The target is ornithine aminotransferase from Clonostachys, possibly a single domain of it: MGKKEVMDVIGRGEVLSTYGASPPACAAALAALDVLEEEKISERAERLSALLTKTIKTLNPPHLIEHRGGGMYHTLVIDESKPGVTARRAAVLATLRGVLVGNGFNRLRFSPPITITEEDLVKAVGIIVQALKDVETIGDFPGGEFIN

The starting design is a 93-residue minibinder: HLSIRENINLRHPKVYAKAFKEFMRLTRGSEDSDEIQDAKMTIFLLKRVIKFAKRQLKKTKSKAARAKYRRELKVSKINLKRVKARLAELQAQ

Computed backbone of the complex, before any changes:
């Protein structure tokens, strides 16, 4: 994909004359483009991570002991001491509402794709937080049974 | 179908809540995996359920209640051995 786009530009010939065109100069330009793409992806991950963290702080979810992580890899540690309030039930409920959230022990794990829009990220976090609110009172649901 | 830990929460919610809060305090900052923490919490809970069942057997005279606590004590001791073995496996990986 990126290789095709670079070859399209080079195939037009005009770019090569600008560089004083030799194979080593073209290779150096391709390497520089790879570095710039990696830096843009890293900057995007940091921006999305900061937005995720800000959104969690703003929404102030119940039952949250700790928010861990950075980049595109976040963990919410859940206080499970109240009946019905478990990471498992919150994760299943969020998933039923369209947000894939992993769980293990008392932890929720959220790894949105790097391509997620800022709008969708905020929306997804909102769904996770609402699931944390709802599991205290919602009772049974598919995959989240706990009543005798 | 419920895990051992989830079943204890259902059957003994007050024991579970107290144990969960204490466990989280004792393990603050732990870097253990979810599976290791789950096993450790389950062991922590089972020890408390065993103590609870022993106390109830000293207090209650009802045949039905005594039978239930004896069964719970027996099952909890078996589960404790199983989960301790599972934890050892996880820690050896």
């Amino acid at each position: 994909m990126g290789k095709k786009e670079v070859m399209d530009v080079i195939g037009r010939g005009e770019v090569l004359s600008t560089y004083g065109a030799s194979p080593p100069a073209c290779a150096a330009a391709l390497a520089a483009l790879d570095v710039l793409e990696e830096e843009k992806i890293s900057e995007r991950a940091e921006r999305l991570s900061a937005l995720l963290t800000k959104t969690i702080k703003t929404l102030n979810p119940p039952h949250l002991i700790e928010h861990r992580g950075g980049g595109m890899y976040h963990t919410l540690v859940i206080d499970e001491s109240k009946p019905g309030v478990t990471a498992r039930r919150a994760a299943v409920l969020a998933t039923l509402r369209g947000v894939l959230v992993g769980n293990g022990f008392n932890r929720l794990r959220f790894s949105p794709p790097i391509t997620i829009t800022e709008e969708d990220l905020v929306k997804a976090v909102g769904i996770i937080v609402q699931a944390l609110k709802d599991v205290e009172t919602i009772g049974d649901f598919p995959g989240g049974e706990f009543i005798n | 179908h419920l895990s051992i830990r989830e079943n204890i929460n259902l059957r003994h919610p007050k024991v579970y809540a107290k144990a969960f809060k204490e466990f989280m305090r004792l393990t603050r900052g732990s870097e253990d995996s979810d599976e290791i923490q789950d096993a450790k919490m389950t062991i922590f809970l089972l020890k408390r359920v065993i103590k609870f069942a022993k106390r109830q057997l000293k207090k209650t005279k009802s045949k039905a209640a005594r039978a239930k606590y004896r069964r719970e004590l027996k099952v909890s001791k078996i589960n404790l051995k199983r989960v301790k073995a599972r934890l050892a496996e996880l820690q050896a990986q």

The site consists mostly of target loops, including D79 to S81, F105 and N106, and F146. Target arginines lie nearby, R88 on a helix and R107 and R109 on a strand. The binder meets this surface with its first three helices.

All structures and binding effects here are computed; none is measured. Every substitution is in the binder, and each design is built on and compared with the current lead, initially the starting design.

Binder A17 in helix 2 rests against target S81, and Q37 in helix 3 against target F105. What do A17L and Q37H do together?

Prediction: Computed binding goes down sharply, and the binder has no reliable placement. Leucine may crowd a space that suits alanine, but histidine could equally be responsible.

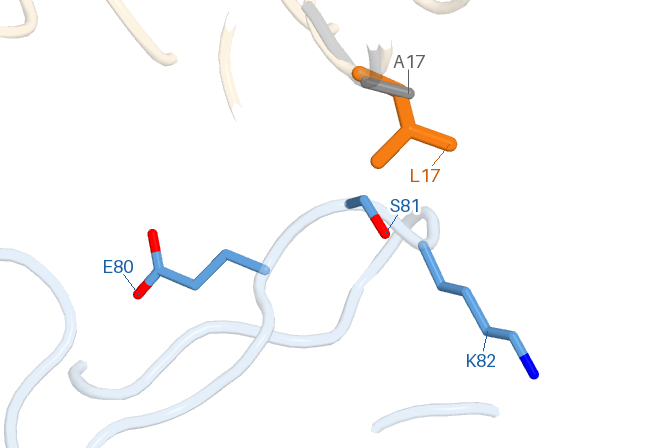
A17L near target E80, S81 and K82, with the old side chain gray, the new one orange and target residues blue. Throughout, dashed lines are the polar contacts of just the one model drawn; the text counts only contacts that most of the models share.

What happens with Q37T alone, at that same contact with target F105?

Prediction: The design comes out far behind. T37 still touches F105 and binder E6 gains packing on target R88, but binder M24 loses its packing on target F105 and N106. Threonine branches close to the backbone, which suits helices poorly and may disturb neighboring contacts.

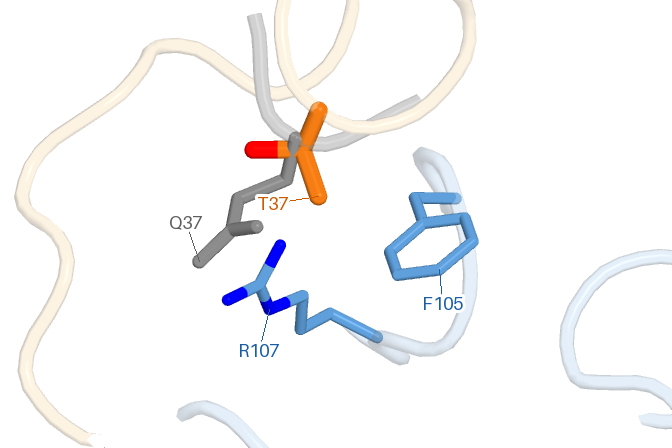
Q37T with target F105 and R107.

Binder D34 in helix 3 packs against target G104 and forms salt bridges with R107 and R109. How does D34S fare alongside Q37V, beside target F105?

Prediction: Affinity is predicted to be much lower, with no dependable pose. Serine lacks the charge to pair with the arginines, and valine branches like threonine, so either could contribute.

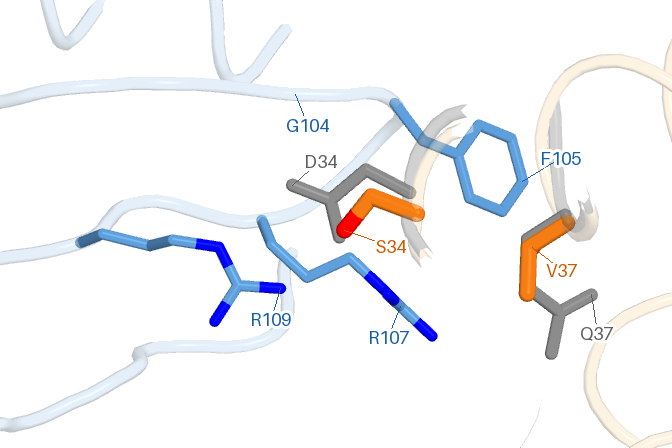
D34S and Q37V with target G104, F105, R107 and R109.

Binder L10 in helix 1 lies against target F146, and A17 against target S81. What follows from L10Q with A17E?

Prediction: Computed binding drops steeply, and the binder's position becomes uncertain. Glutamate may put unwelcome bulk and negative charge near target E80, though this pair alone cannot assign the cause.

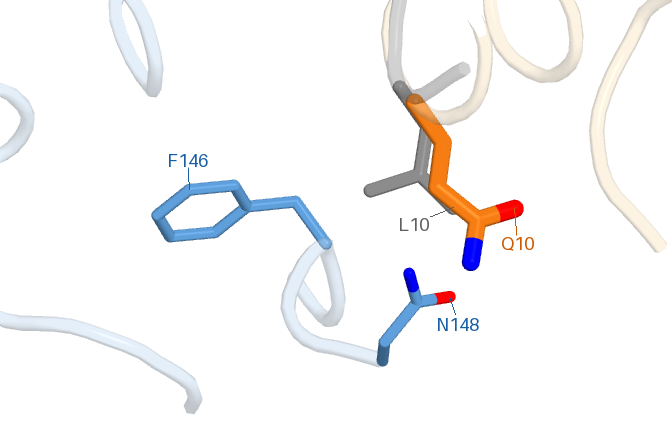
L10Q with target F146 and N148.

Binder R5 in helix 1 forms a salt bridge with target E80 and leans on F105. What if R5S is combined with D34P, at the aspartate paired with target R107 and R109?

Prediction: This design falls far behind, without a convincing pose. Both substitutions remove charges that complement the target, and proline may also distort the helix.

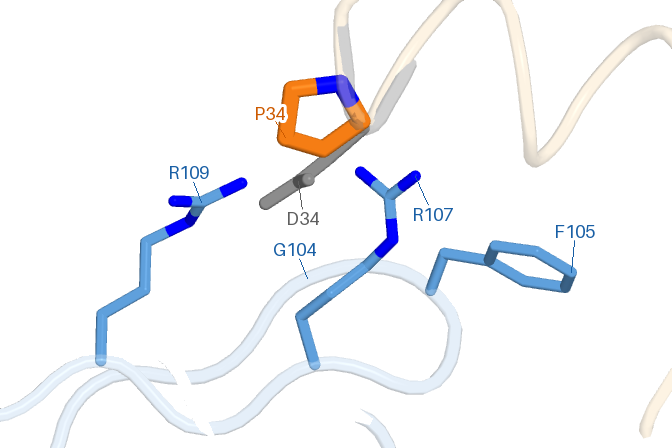
D34P with target G104, F105, R107 and R109.

Binder F20 in helix 2 packs against target D79, E80, S81 and N106. How does F20Y perform with R5K, at the contact with target E80 and F105?

Prediction: The predicted affinity is much lower. Y20 hydrogen-bonds to target N106 and the backbone of I78 and E80, and binder Q37 to target R107, but K5 makes no lasting contact. Lysine may lack the reach and flat charged tip that let arginine serve two partners, although the tyrosine could also carry a cost.

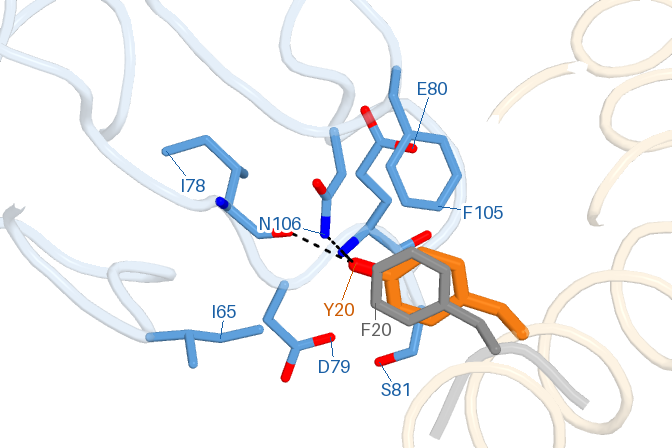
F20Y with target I65, I78, D79, E80, S81, F105 and N106.

Binder E6 in helix 1 forms a salt bridge with target R88, while F20 covers target D79 to S81. What is the effect of E6K with F20G?

Prediction: Computed binding goes far down, and no trustworthy pose emerges. Lysine would face a like charge, while glycine removes a broad packing surface and tends to loosen helices.

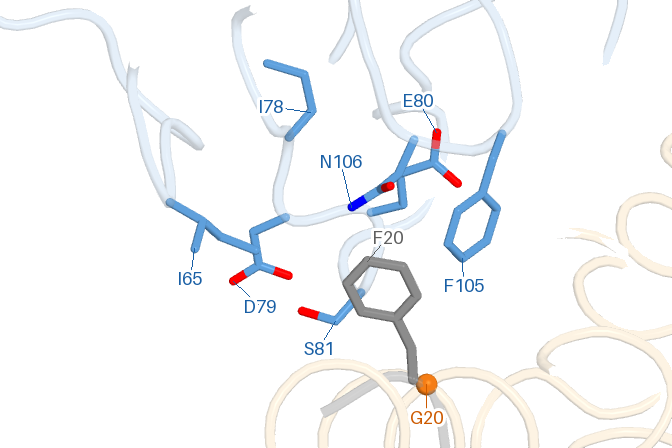
F20G with target I65, I78, D79, E80, S81, F105 and N106.

Binder Y16 in helix 2 hydrogen-bonds to target E80. What does Y16I do?

Prediction: It comes out far behind, with its placement unresolved. This single substitution shows that position 16 matters, probably because isoleucine has neither the reach nor the hydroxyl to engage E80.

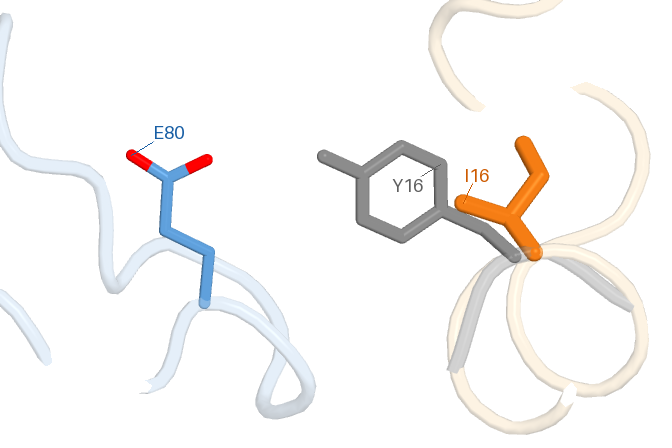
Y16I with target E80.

Binder A17 touches target S81, and D34 pairs with target R107 and R109. How do A17S and D34L fare?

Prediction: Much lower affinity is predicted, and the binder finds no reliable position. Leucine cannot form the salt bridges, a plausible cause, though the serine's share is unknown.

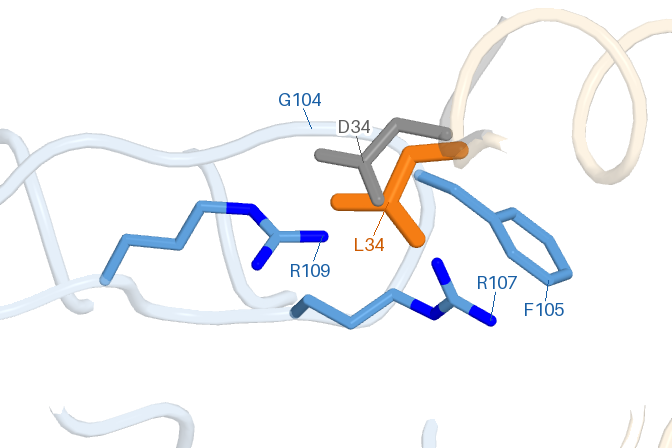
D34L with target G104, F105, R107 and R109.

What does L10Q do by itself, where leucine packs against target F146?

Prediction: Computed binding goes up, making this the current lead. Q10 hydrogen-bonds to the backbone of target F146 and packs on F146 and I147. Glutamine seems to suit this loop by offering both a carbon stem for packing and an amide for exposed backbone. The result also points to A17E as the problem in the earlier pair.

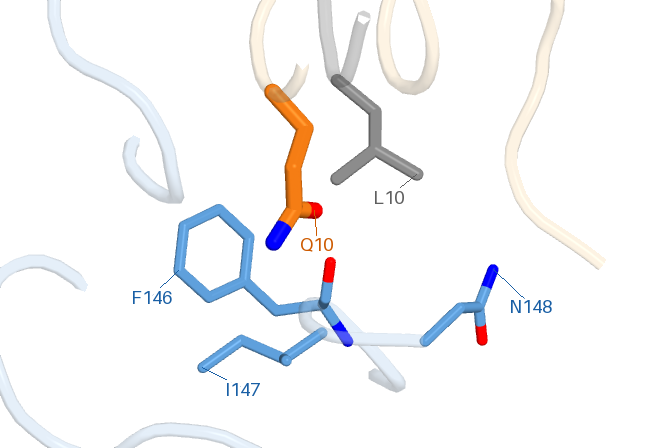
L10Q with target F146, I147 and N148.

Binder N9 in helix 1 touches target P83, and Q37 touches target F105. What comes of N9Q with Q37L?

Prediction: The pair comes out ahead, and both substitutions join L10Q in the current lead. Q9 keeps the P83 contact and hydrogen-bonds to the backbone of target E80, K82, G84 and V85, while L37 packs on F105. Binder E6 and Y16 gain packing on target R88 and E80, respectively, and F20 loses it on S81. Glutamine's extra length probably carries its amide into the loop, and leucine suits both a helix and an aromatic neighbor, but the credit cannot be divided.

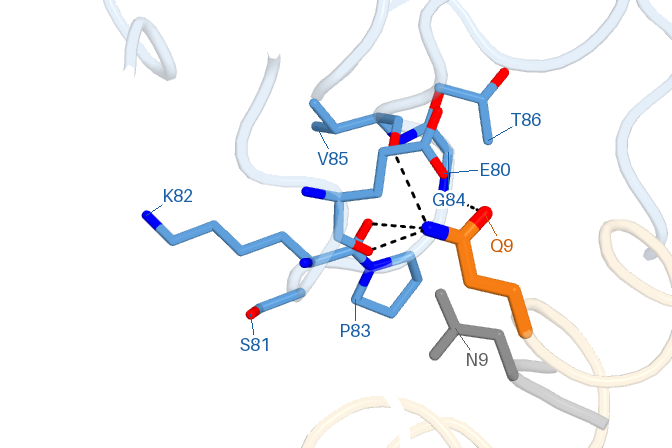
N9Q with the target loop from E80 to T86.

Binder S3, in the opening loop, has no regular target contact, while R5 engages target E80 and F105. What about S3D with R5M?

Prediction: Computed binding falls a long way. D3 stays off the target, and M5 keeps the F105 packing without the salt bridge. Binder L2 and D38 also lose contact with target I147 and F105, respectively. The missing positive charge is the likeliest explanation.

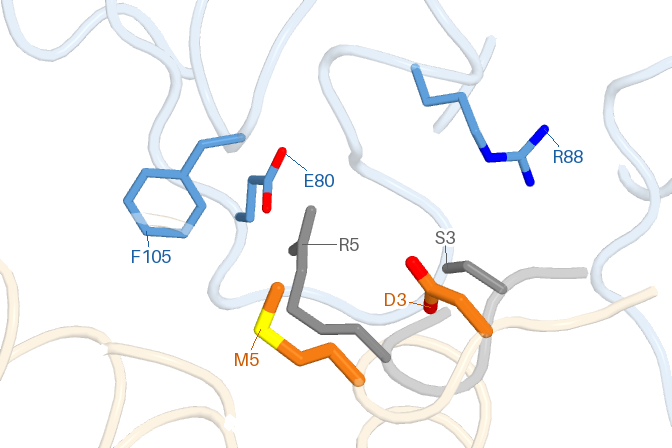
R5M and S3D with target E80, R88 and F105.

Binder L2, also in the opening loop, packs on target E145 and I147, and Q9 bonds to the backbone around target P83. How do L2H and Q9I compare?

Prediction: The predicted affinity is lower. H2 adds a hydrogen bond to the target E145 backbone and packing on F146, but I9 only packs on P83. Binder P13 loses its P83 contact, while F20 regains target S81. Losing the amide's hydrogen bonds probably outweighs the gains.

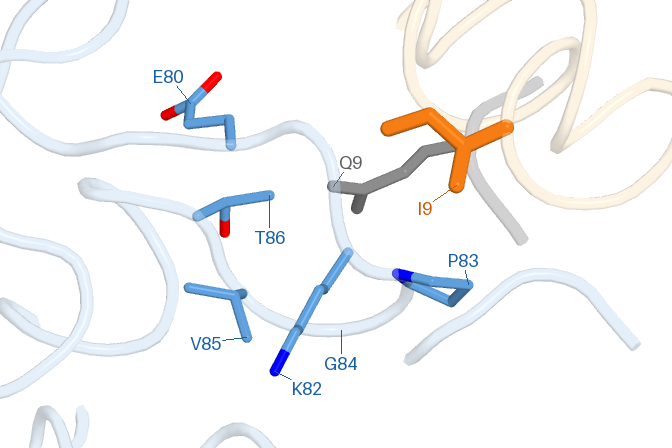
Q9I with target E80, K82, P83, G84, V85 and T86.

In helix 3, binder D38 packs on target F105 and R48 has no persistent target contact. What do D38E and R48K do?

Prediction: Computed binding goes up, and both are carried into the current lead. E38 only grazes F105 and K48 stays clear of the target, while binder R5 gains a hydrogen bond to the F105 backbone. The benefit may be indirect, since the substituted residues' own contacts do not explain it.

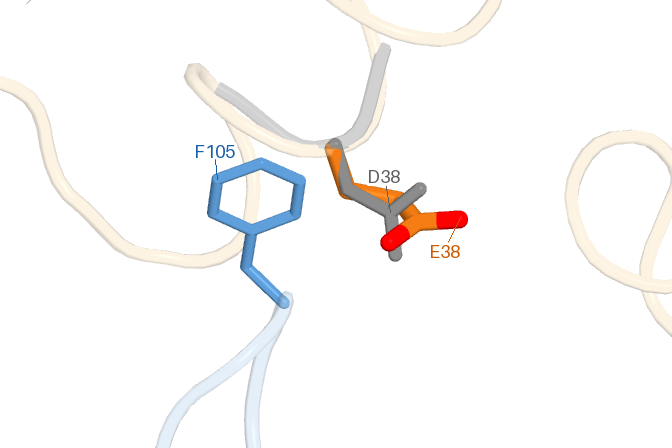
D38E with target F105.

Binder R5 now engages target E80 and both the ring and backbone of F105, while Q9 bonds to the loop around target P83. What results from R5H with Q9F?

Prediction: The design lands far behind. The binder adopts a different pose, in which neither new residue holds a steady contact. Replacing both long polar side chains with rings probably removes the anchors of helix 1.

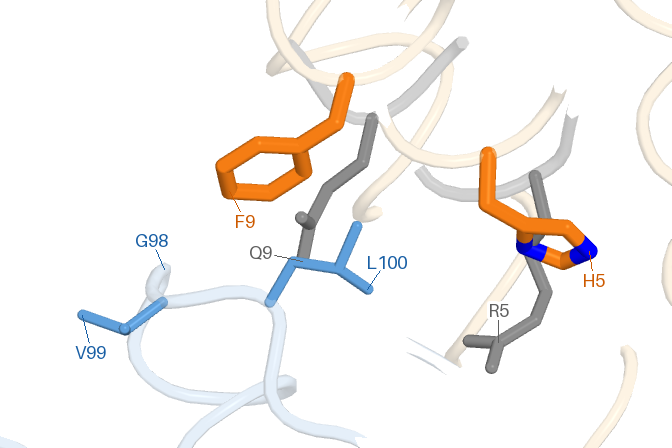
Q9F and R5H with target G98, V99 and L100.

Binder D34 touches target G104, R107 and R109, while K84 in helix 4 makes no regular target contact. How does D34P fare with K84E?

Prediction: Expected affinity is much lower. P34 keeps only the G104 packing, and E84 remains off the target. Binder L2 loses packing on target E145, and R5 and Q9 lose backbone bonds to target F105 and V85, respectively. Every design replacing D34 falls far behind, which suggests its charge matters, although each carries a second substitution.

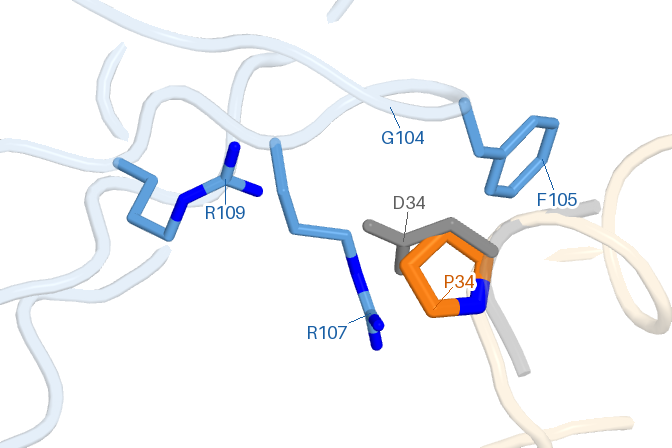
D34P with target G104, F105, R107 and R109.

Binder L2 packs on target E145 and I147, and E6 both packs and pairs with target R88. What is the effect of L2V with E6Q?

Prediction: Computed binding goes down. V2 touches only E145, and Q6 trades R88 for a hydrogen bond to the target E145 backbone, where binder Q10 loses one. The shorter side chain and the lost charge could each contribute.

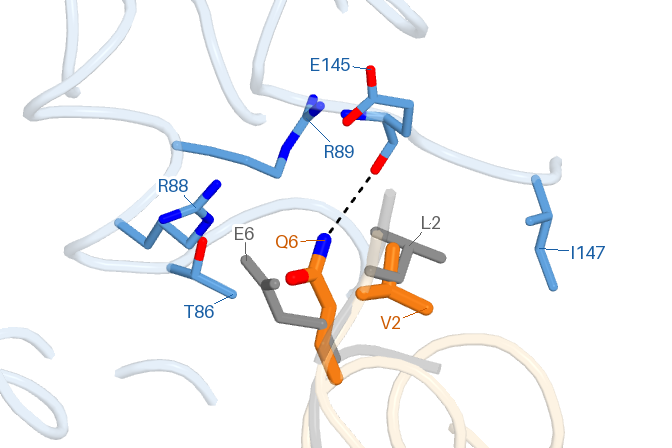
E6Q and L2V with target T86, R88, R89, E145 and I147.

Binder Y16 hydrogen-bonds to and packs on target E80, and L37 lies against target F105. What do Y16K and L37V do?

Prediction: The design comes out far behind, with no credible pose. Lysine could in principle pair with E80 but lacks tyrosine's rigid ring, and valine again puts a short, branched residue at 37. Either may be responsible.

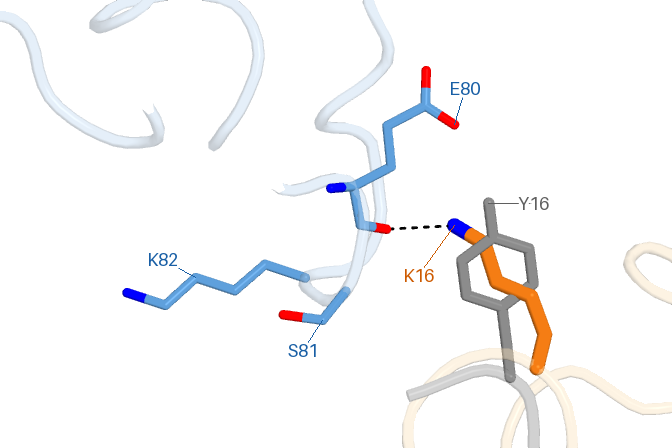
Y16K with target E80, S81 and K82.

The best design overall carries N9Q, L10Q, Q37L, D38E and R48K. It comes out far ahead of the starting design in the prediction, with a confidently modelled interface.

Its sequence is: HLSIRENIQQRHPKVYAKAFKEFMRLTRGSEDSDEILEAKMTIFLLKKVIKFAKRQLKKTKSKAARAKYRRELKVSKINLKRVKARLAELQAQ

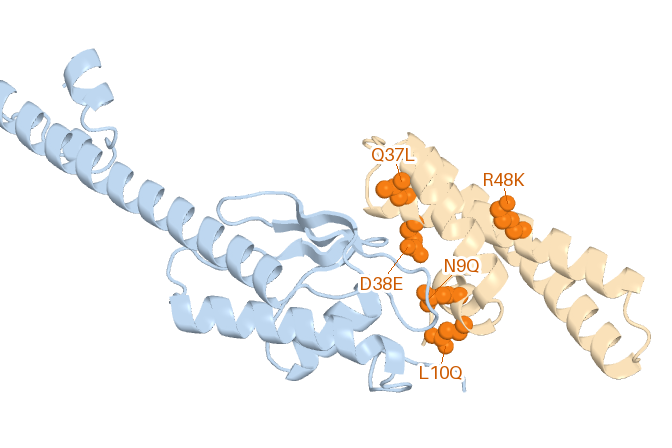
The whole final complex, with the target pale blue, the binder pale orange and side chains that differ from the start as orange spheres.

For this target, the predictions favor matched charges: arginine at binder position 5 for target E80, glutamate at 6 for target R88, and aspartate at 34 for target R107 and R109. They favor glutamine at 9 and 10, reaching the target backbone around P83 and F146. On helix 2, they favor keeping tyrosine at 16 against target E80, a small alanine at 17 against S81, and phenylalanine at 20 against D79, E80 and N106. Target F105 is covered by binder F23, M24, L37 and M41, while binder L2 packs on target E145 and I147.

The predictions weigh against removing or reversing those charges, losing the amide at 9 or the tyrosine at 16, enlarging 17, and placing threonine or valine at 37. Only L10Q, Y16I and Q37T are tested alone, so most of these preferences are inferred from paired substitutions and modelled contacts.